The target is a polyketide cyclase/dehydrase/lipid transport protein from Lapillicoccus, or possibly one domain of it: MRRTIEVAGPAPVGEVWERYAVVSAWRTWSPPIRHVDATAPRIAPGVTGLVRGPAGVLVTFRVDEVDEERRTWAWEVRSGPVAARLEHGVRVAEGDAGSVTTLTVDGPAAVALVYPEVARIALHRLVAA

The starting binder is a nanobody, numbered sequentially along its chain: QVQLQESGGGLVEAGGSLRLSCLGSGLFSSIYDMGWFRQAPGKEREFVASIDLGRTITNYADSVKGRFTISRDNAKNTVYLQMSSLKPEDTAVYYCAGFRFFTLAVWGQGTQVTVSS

Co-folded model of the target and the binder:
């Protein structure tokens, strides 16, 4: 199942993109992220890593695609038996009111229906001032 | 079970060189992307360098680019970090790690590098 959501906020697209692209920045906007170990400091195709969350939760990942010019990227994530492909983008909001970020989840129906609603919390922080 | 053991750390003067080695067990050399990380006192662990299975893709932290070189010898199950032009800011415990998308990362116990001024 494939599902897309959008979240708007006041942050400029360049700042939002850096929050996505710089791996060490992920914990600054995504509350469940306690630590990230990755094979590069910035996302690029083939970068692999491990996200540590609360209560011993571990998520492995591989970055598949990054387009710095279009400000889009895609990655695969896995925690135990659960896996999904996540696609992200950010664009300028209408007027000069900041940015709009997109998340597309491609995975099992339960993940695609539930995860986007949970992710809205992190995405609001991502696009915040 | 894959196990990693670092060696080659020690005390060195600024401007000096060291070569760290990471010896792996099992099928380590055939299935893992490899990286070096470091942790200075009071700081979070940070990325230093990585090399993929095919030895065609390497990544470096900006702070070490041009001074450090990662390599691997899959026949010897060993990953190396050649460190040159060492600075006091390079002082840290250095960890070797192996990464696979389908499994948790594997870590060594660490080796101390101390760069005196």
């Amino acid at each position: 199942m494939r599902r897309t959501i959008e979240v708007a906020g006041p942050a400029p697209v360049g700042e939002v993109w850096e929050r996505y692209a710089v791996v060490s920045a992920w914990r600054t906007w995504s509350p469940p992220i306690r630590h990230v170990d990755a094979t590069a400091p910035r996302i690029a195709p083939g970068v692999t890593g491990l996200v540590r969350g609360p209560a011993g939760v571990l998520v492995t990942f591989r970055v598949d695609e990054v387009d710095e010019e279009r400000r889009t990227w895609a990655w695969e994530v896995r925690s135990g038996p659960v896996a999904a492909r996540l696609e992200h983008g950010v664009r300028v909001a209408e007027g000069d009111a900041g940015s709009v970020t997109t998340l597309t989840v491609d995975g099992p129906a339960a993940v695609a229906l539930v995860y986007p609603e949970v992710a809205r919390i992190a995405l609001h922080r991502l696009v915040a001032a | 079970q894959v196990q990693l053991q670092e060696s080659g750390g020690g005390l060195v003067e600024a401007g000096g060189s060291l070569r760290l080695s990471c010896l792996g067990s099992g099928l380590f050399s055939s299935i893992y992307d490899m990286g070096w990380f470091r942790q200075a006192p009071g700081k979070e662990r940070e990325f230093v360098a990585s090399i993929d299975l095919g030895r065609t893709i390497t990544n470096y932290a900006d702070s070490v680019k041009g001074r450090f070189t990662i390599s691997r010898d899959n026949a010897k199950n060993t990953v190396y970090l050649q460190m040159s032009s060492l600075k006091p800011e390079d002082t840290a415990v250095y960890y070797c790690a192996g990464f696979r998308f389908f499994t948790l990362a594997v870590w060594g116990q660490g080796t101390q590098v101390t760069v005196s001024s």

The site is mostly strand surface, running from target R34 through the T39–P41 loop and across to T48–R52, L58–R62, E76 and R78, with helical R27 also contributing. In the nanobody framework, E44 and R45 form salt bridges with target R27 and D37, F37 and W107 lie against target D37, and F47 covers the loop. CDR2 also meets that loop, while CDR3 reaches over the strands.

Every structure and binding verdict here comes from calculation, and none from experiment. Each variant is built on, and compared with, the best design so far, called the template. Replacements always refer to the binder.

What happens when M34V in CDR1 is combined with F101D in CDR3? The result is a large predicted loss, with no reliable placement of the binder. M34 has no steady target contact, but F101 rests against target T60, F61, R62, E76 and R78, and its backbone hydrogen-bonds to T60. Aspartate removes that broad ring and may bring negative charge near E76, although M34V could also disturb the nanobody core.

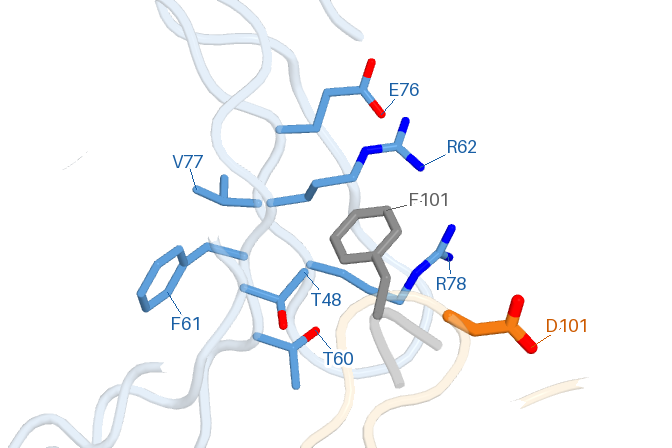
F101D is shown near target T60, F61, R62, E76 and R78, with the old side chain gray, the new one orange and target residues blue. The close-ups each come from a single predicted structure, whose polar contacts are dashed; the text follows the consensus of the predictions, so the two can differ.

How does the CDR3 pair F99E and F101Y fare? It is strongly disfavored by the calculation, which finds no dependable binding mode. F99 lies over target D37, T39 and G49, so glutamate would put an acid beside an acid. That seems more disruptive than adding a hydroxyl at 101, but the effects are not separated.

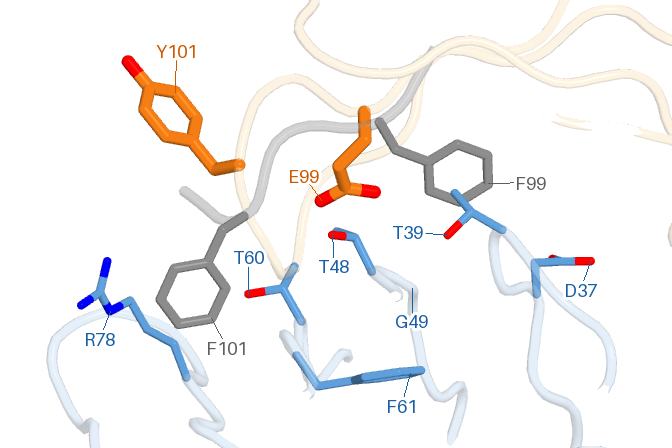
F99E and F101Y are overlaid on the template's pose near target D37, T39, G49, T60 and F61.

What does S50G in CDR2 do alone? Predicted binding is sharply reduced, and the complex becomes uncertain. S50 sits against target T39 and hydrogen-bonds to its backbone. Glycine has no side chain to do either job, suggesting that this small polar contact helps locate the binder.

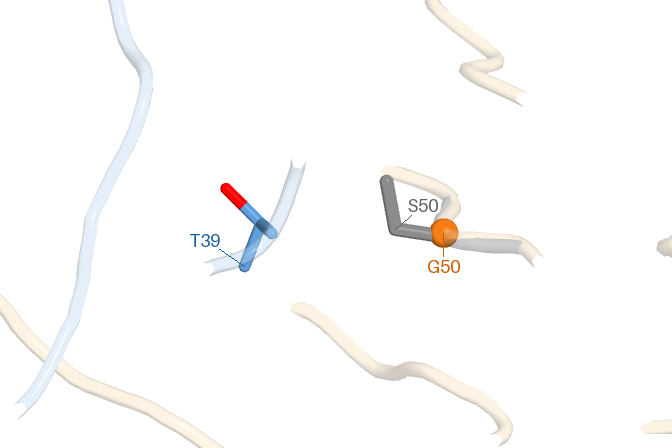
S50G is overlaid on the template's pose beside target T39.

What follows from D33S in CDR1 with L104F in CDR3? The variant is far inferior by the score and has no trustworthy orientation. D33 only grazes target T48, whereas L104 makes a hydrophobic contact with target L58. A rigid phenyl ring may fit there less well than leucine, though D33S may share the blame.

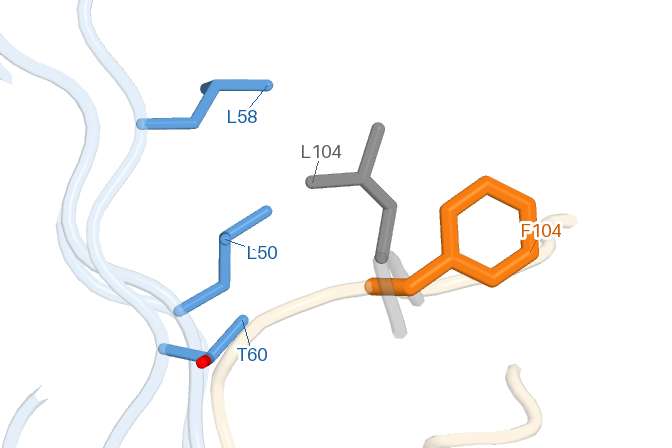
L104F is overlaid on the template's pose near target L50, L58 and T60.

What if S50G and F101Y are made together? The combination is computed to be very unfavorable, without a settled placement. Glycine again removes the side chain that bonds to target T39. Since S50G alone causes a large predicted loss, this says little about tyrosine, except that it offers no rescue.

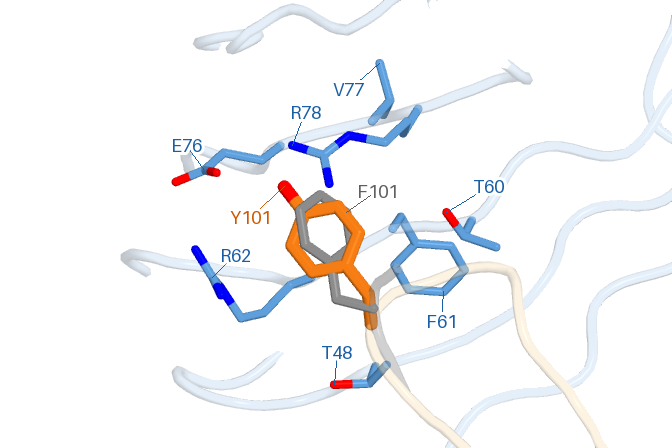
F101Y is overlaid on the template's pose near target T60, F61, R62, E76 and R78.

How does S50P behave alongside F99D? Predicted binding falls steeply, and no convincing complex emerges. Proline lacks the hydroxyl for bonding to target T39 and may distort the binder's strand. Aspartate trades the ring at 99 for a charge likely to repel target D37. Either could be enough.

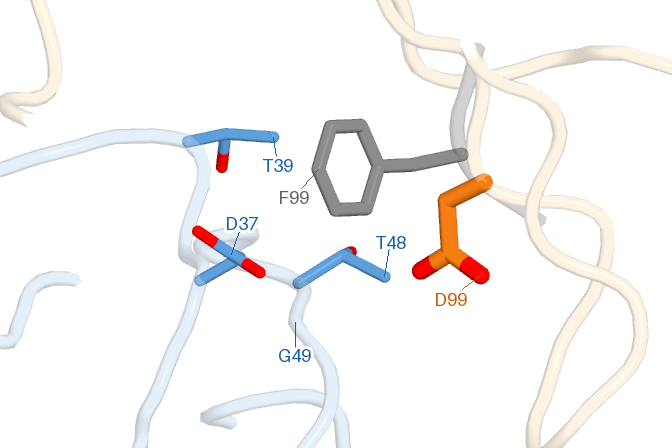
F99D is overlaid on the template's pose near target D37, T39, T48 and G49.

What comes of F101W with L104F? This variant shows a clear predicted loss, though a less severe one, and its placement is uncertain. Both side chains grow, one at the patch around target R62 and the other beside target L58. Crowding is plausible, but there are no reliable new contacts to confirm it.

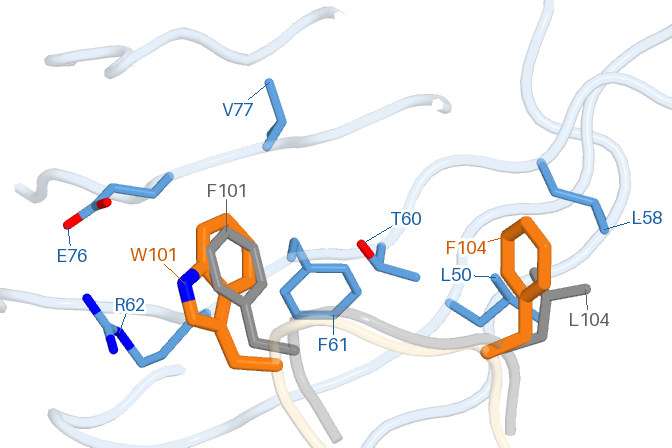
F101W and L104F are shown near target L50, L58, T60, F61, R62 and E76.

What is the effect of G54S in CDR2 plus T103D in CDR3? The pair is favored by the calculation and becomes the template. Position 54 has no steady target contact before or after, and position 103 merely brushes target T60 in both forms. The contacts do not explain the gain; loop shape or overall charge might contribute.

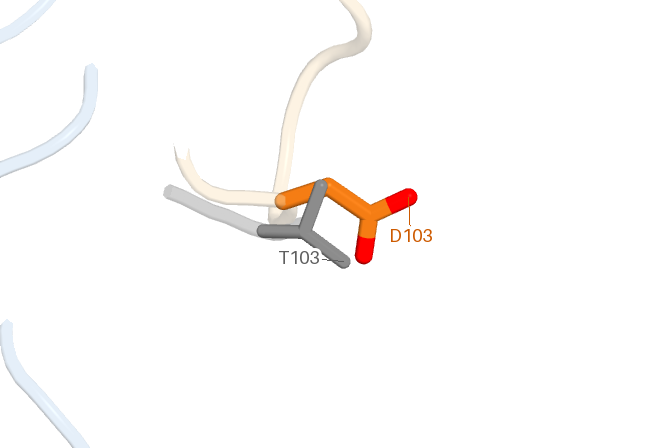
T103D is shown with no target residue close enough to be drawn.

Where do R100K and L104I in CDR3 lead? They give a large predicted loss, so the template stands. R100 has no steady target contact, and lysine only skims target T48. Isoleucine exchanges leucine's packing on target L58 for glancing contacts with L58 and T60. Looser packing may matter, or arginine may support the loop in a way lysine cannot.

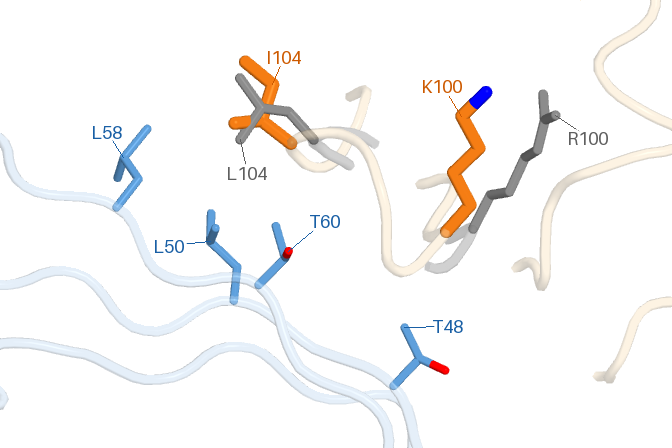
R100K and L104I are shown near target T48, L50, L58 and T60.

And if L104I is paired with F101P? Predicted binding is improved, and both replacements are carried forward. In the template, F101 covers target T60, F61, R62 and E76; proline keeps only R62. Neighboring binder F102, however, gains contacts with target F61, R62 and E76, while I104 lightly touches target L50, L58 and T60.

Proline may shape the loop so that F102 takes over the vacated surface. Neither replacement is tested alone, but a large ring at 101 is evidently dispensable in the model, and isoleucine at 104 is tolerated in this setting.

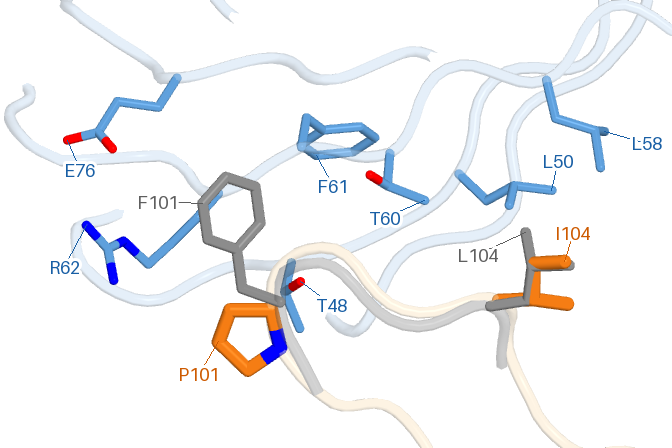
F101P and L104I are shown near target L50, L58, T60, F61, R62 and E76.

How does the new template respond to S50R and F102Y? The variant is heavily disfavored by the calculation and cannot be placed with confidence. Arginine is probably too long to reproduce serine's close bond to target T39. Tyrosine adds a hydroxyl to a ring already set against target F61, R62, E76 and R78, but its own effect remains unknown.

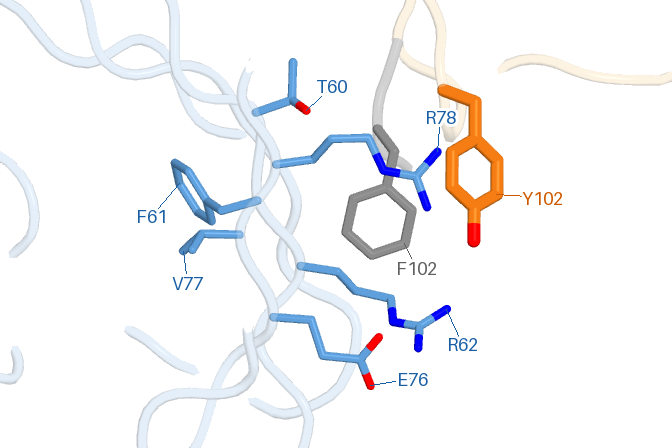
F102Y is overlaid on the template's pose near target F61, R62, E76 and R78.

What does F99L change by itself? It is computed to be strongly unfavorable. Phenylalanine spans target D37, T39 and G49, while leucine retains only T39. Hydrophobic character alone therefore seems insufficient: a broad, flat ring probably suits the shallow surface over glycine. This also fits the predicted losses in variants carrying acids at 99.

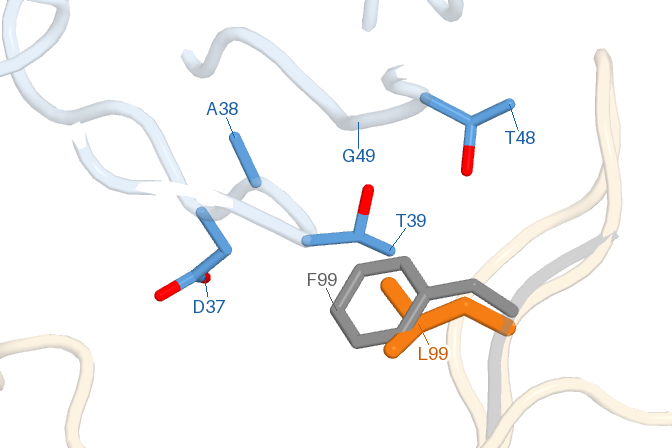
F99L is shown near target D37, A38, T39, T48 and G49.

What about the single CDR1 replacement D33T? It brings a predicted gain and joins the template. D33 has no steady contact in the preceding design, whereas threonine settles against target T39. Its short, branched, uncharged side chain probably adds packing without the cost of burying a carboxylate.

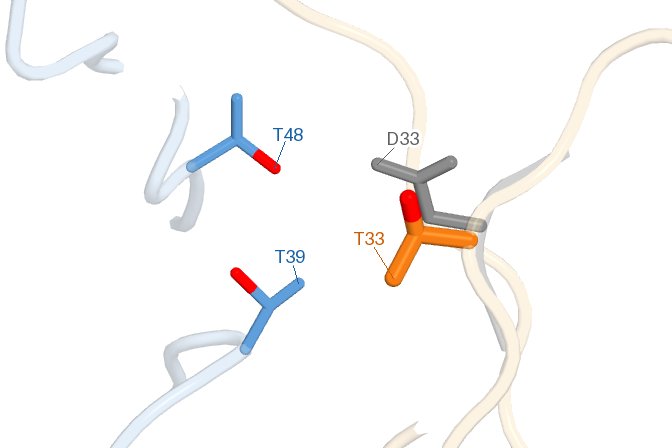
D33T is shown beside target T39 and T48.

What results from T33L together with S50N? Predicted binding is greatly reduced, with no reliable arrangement of the two proteins. Both original residues touch target T39, and both replacements are larger. Leucine may crowd the loop, and asparagine may miss the geometry of serine's hydrogen bond, but their contributions cannot be told apart.

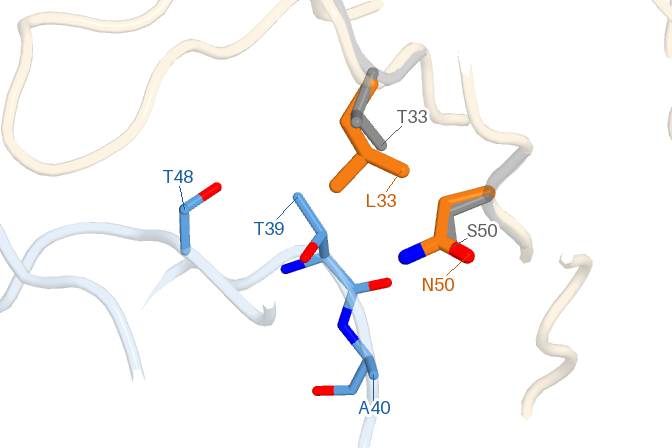
T33L and S50N are overlaid on the template's pose near target T39, A40 and T48.

How does A105P in CDR3 compare? It is superior by the score and is kept. Alanine hardly reaches target L50, but the proline ring packs against it. Elsewhere, binder I104 gains contact with target L58, F99 with target A38, and F37 with target D37. Proline probably supplies nonpolar surface while steadying the loop, helping the binder seat more closely.

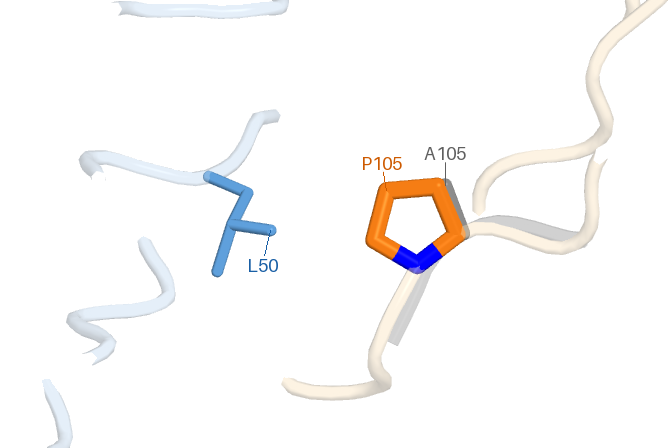
A105P is shown beside target L50.

This variant is the best overall, carrying D33T, G54S, F101P, T103D, L104I and A105P. It is far superior to the start by the score, and its interface is predicted with confidence: QVQLQESGGGLVEAGGSLRLSCLGSGLFSSIYTMGWFRQAPGKEREFVASIDLSRTITNYADSVKGRFTISRDNAKNTVYLQMSSLKPEDTAVYYCAGFRPFDIPVWGQGTQVTVSS

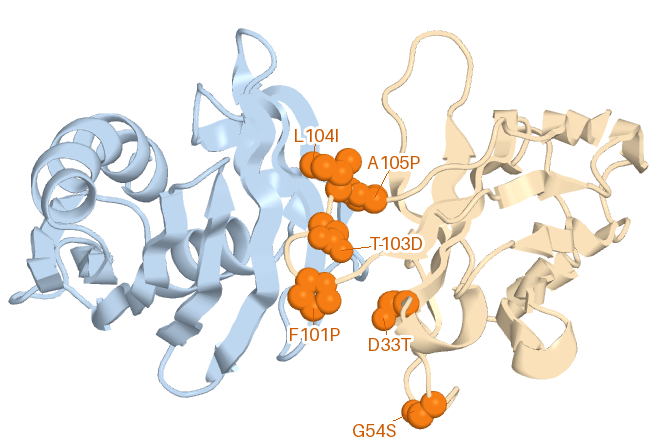
The whole final complex is shown with the target pale blue, the binder pale orange and side chains that differ from the start as orange spheres.

For this target, the predictions favor a close fit around the T39–P41 loop. Binder S50 supplies a small hydroxyl for the target backbone, T33 adds compact packing, and F47 and N59 cover the rest of the loop. The framework keeps E44 paired with target R27 and hydrogen-bonded to H35, and R45 paired with target D37 despite the like charge of target R52 nearby. Binder F37 and W107 also rest on target D37. These framework residues and N59 are never varied, so their importance is inferred from contacts alone.

In CDR3, the predictions favor an aromatic ring at 99 over target D37–T39 and G49, and a compact proline at 101 beside a phenylalanine at 102 that covers target F61, R62, E76 and R78. Modest nonpolar side chains, I104 and P105, suit target L58 and L50.

The clearest things to avoid, each computed to be unfavorable alone, are removing the side chain at 50 and replacing the ring at 99 with leucine. Acids at 99 or 101, larger residues at 33 or 50, lysine at 100, larger aromatics at 101 or 102, and phenylalanine at 104 also accompany predicted losses, but only in combinations, so the case against each is weaker.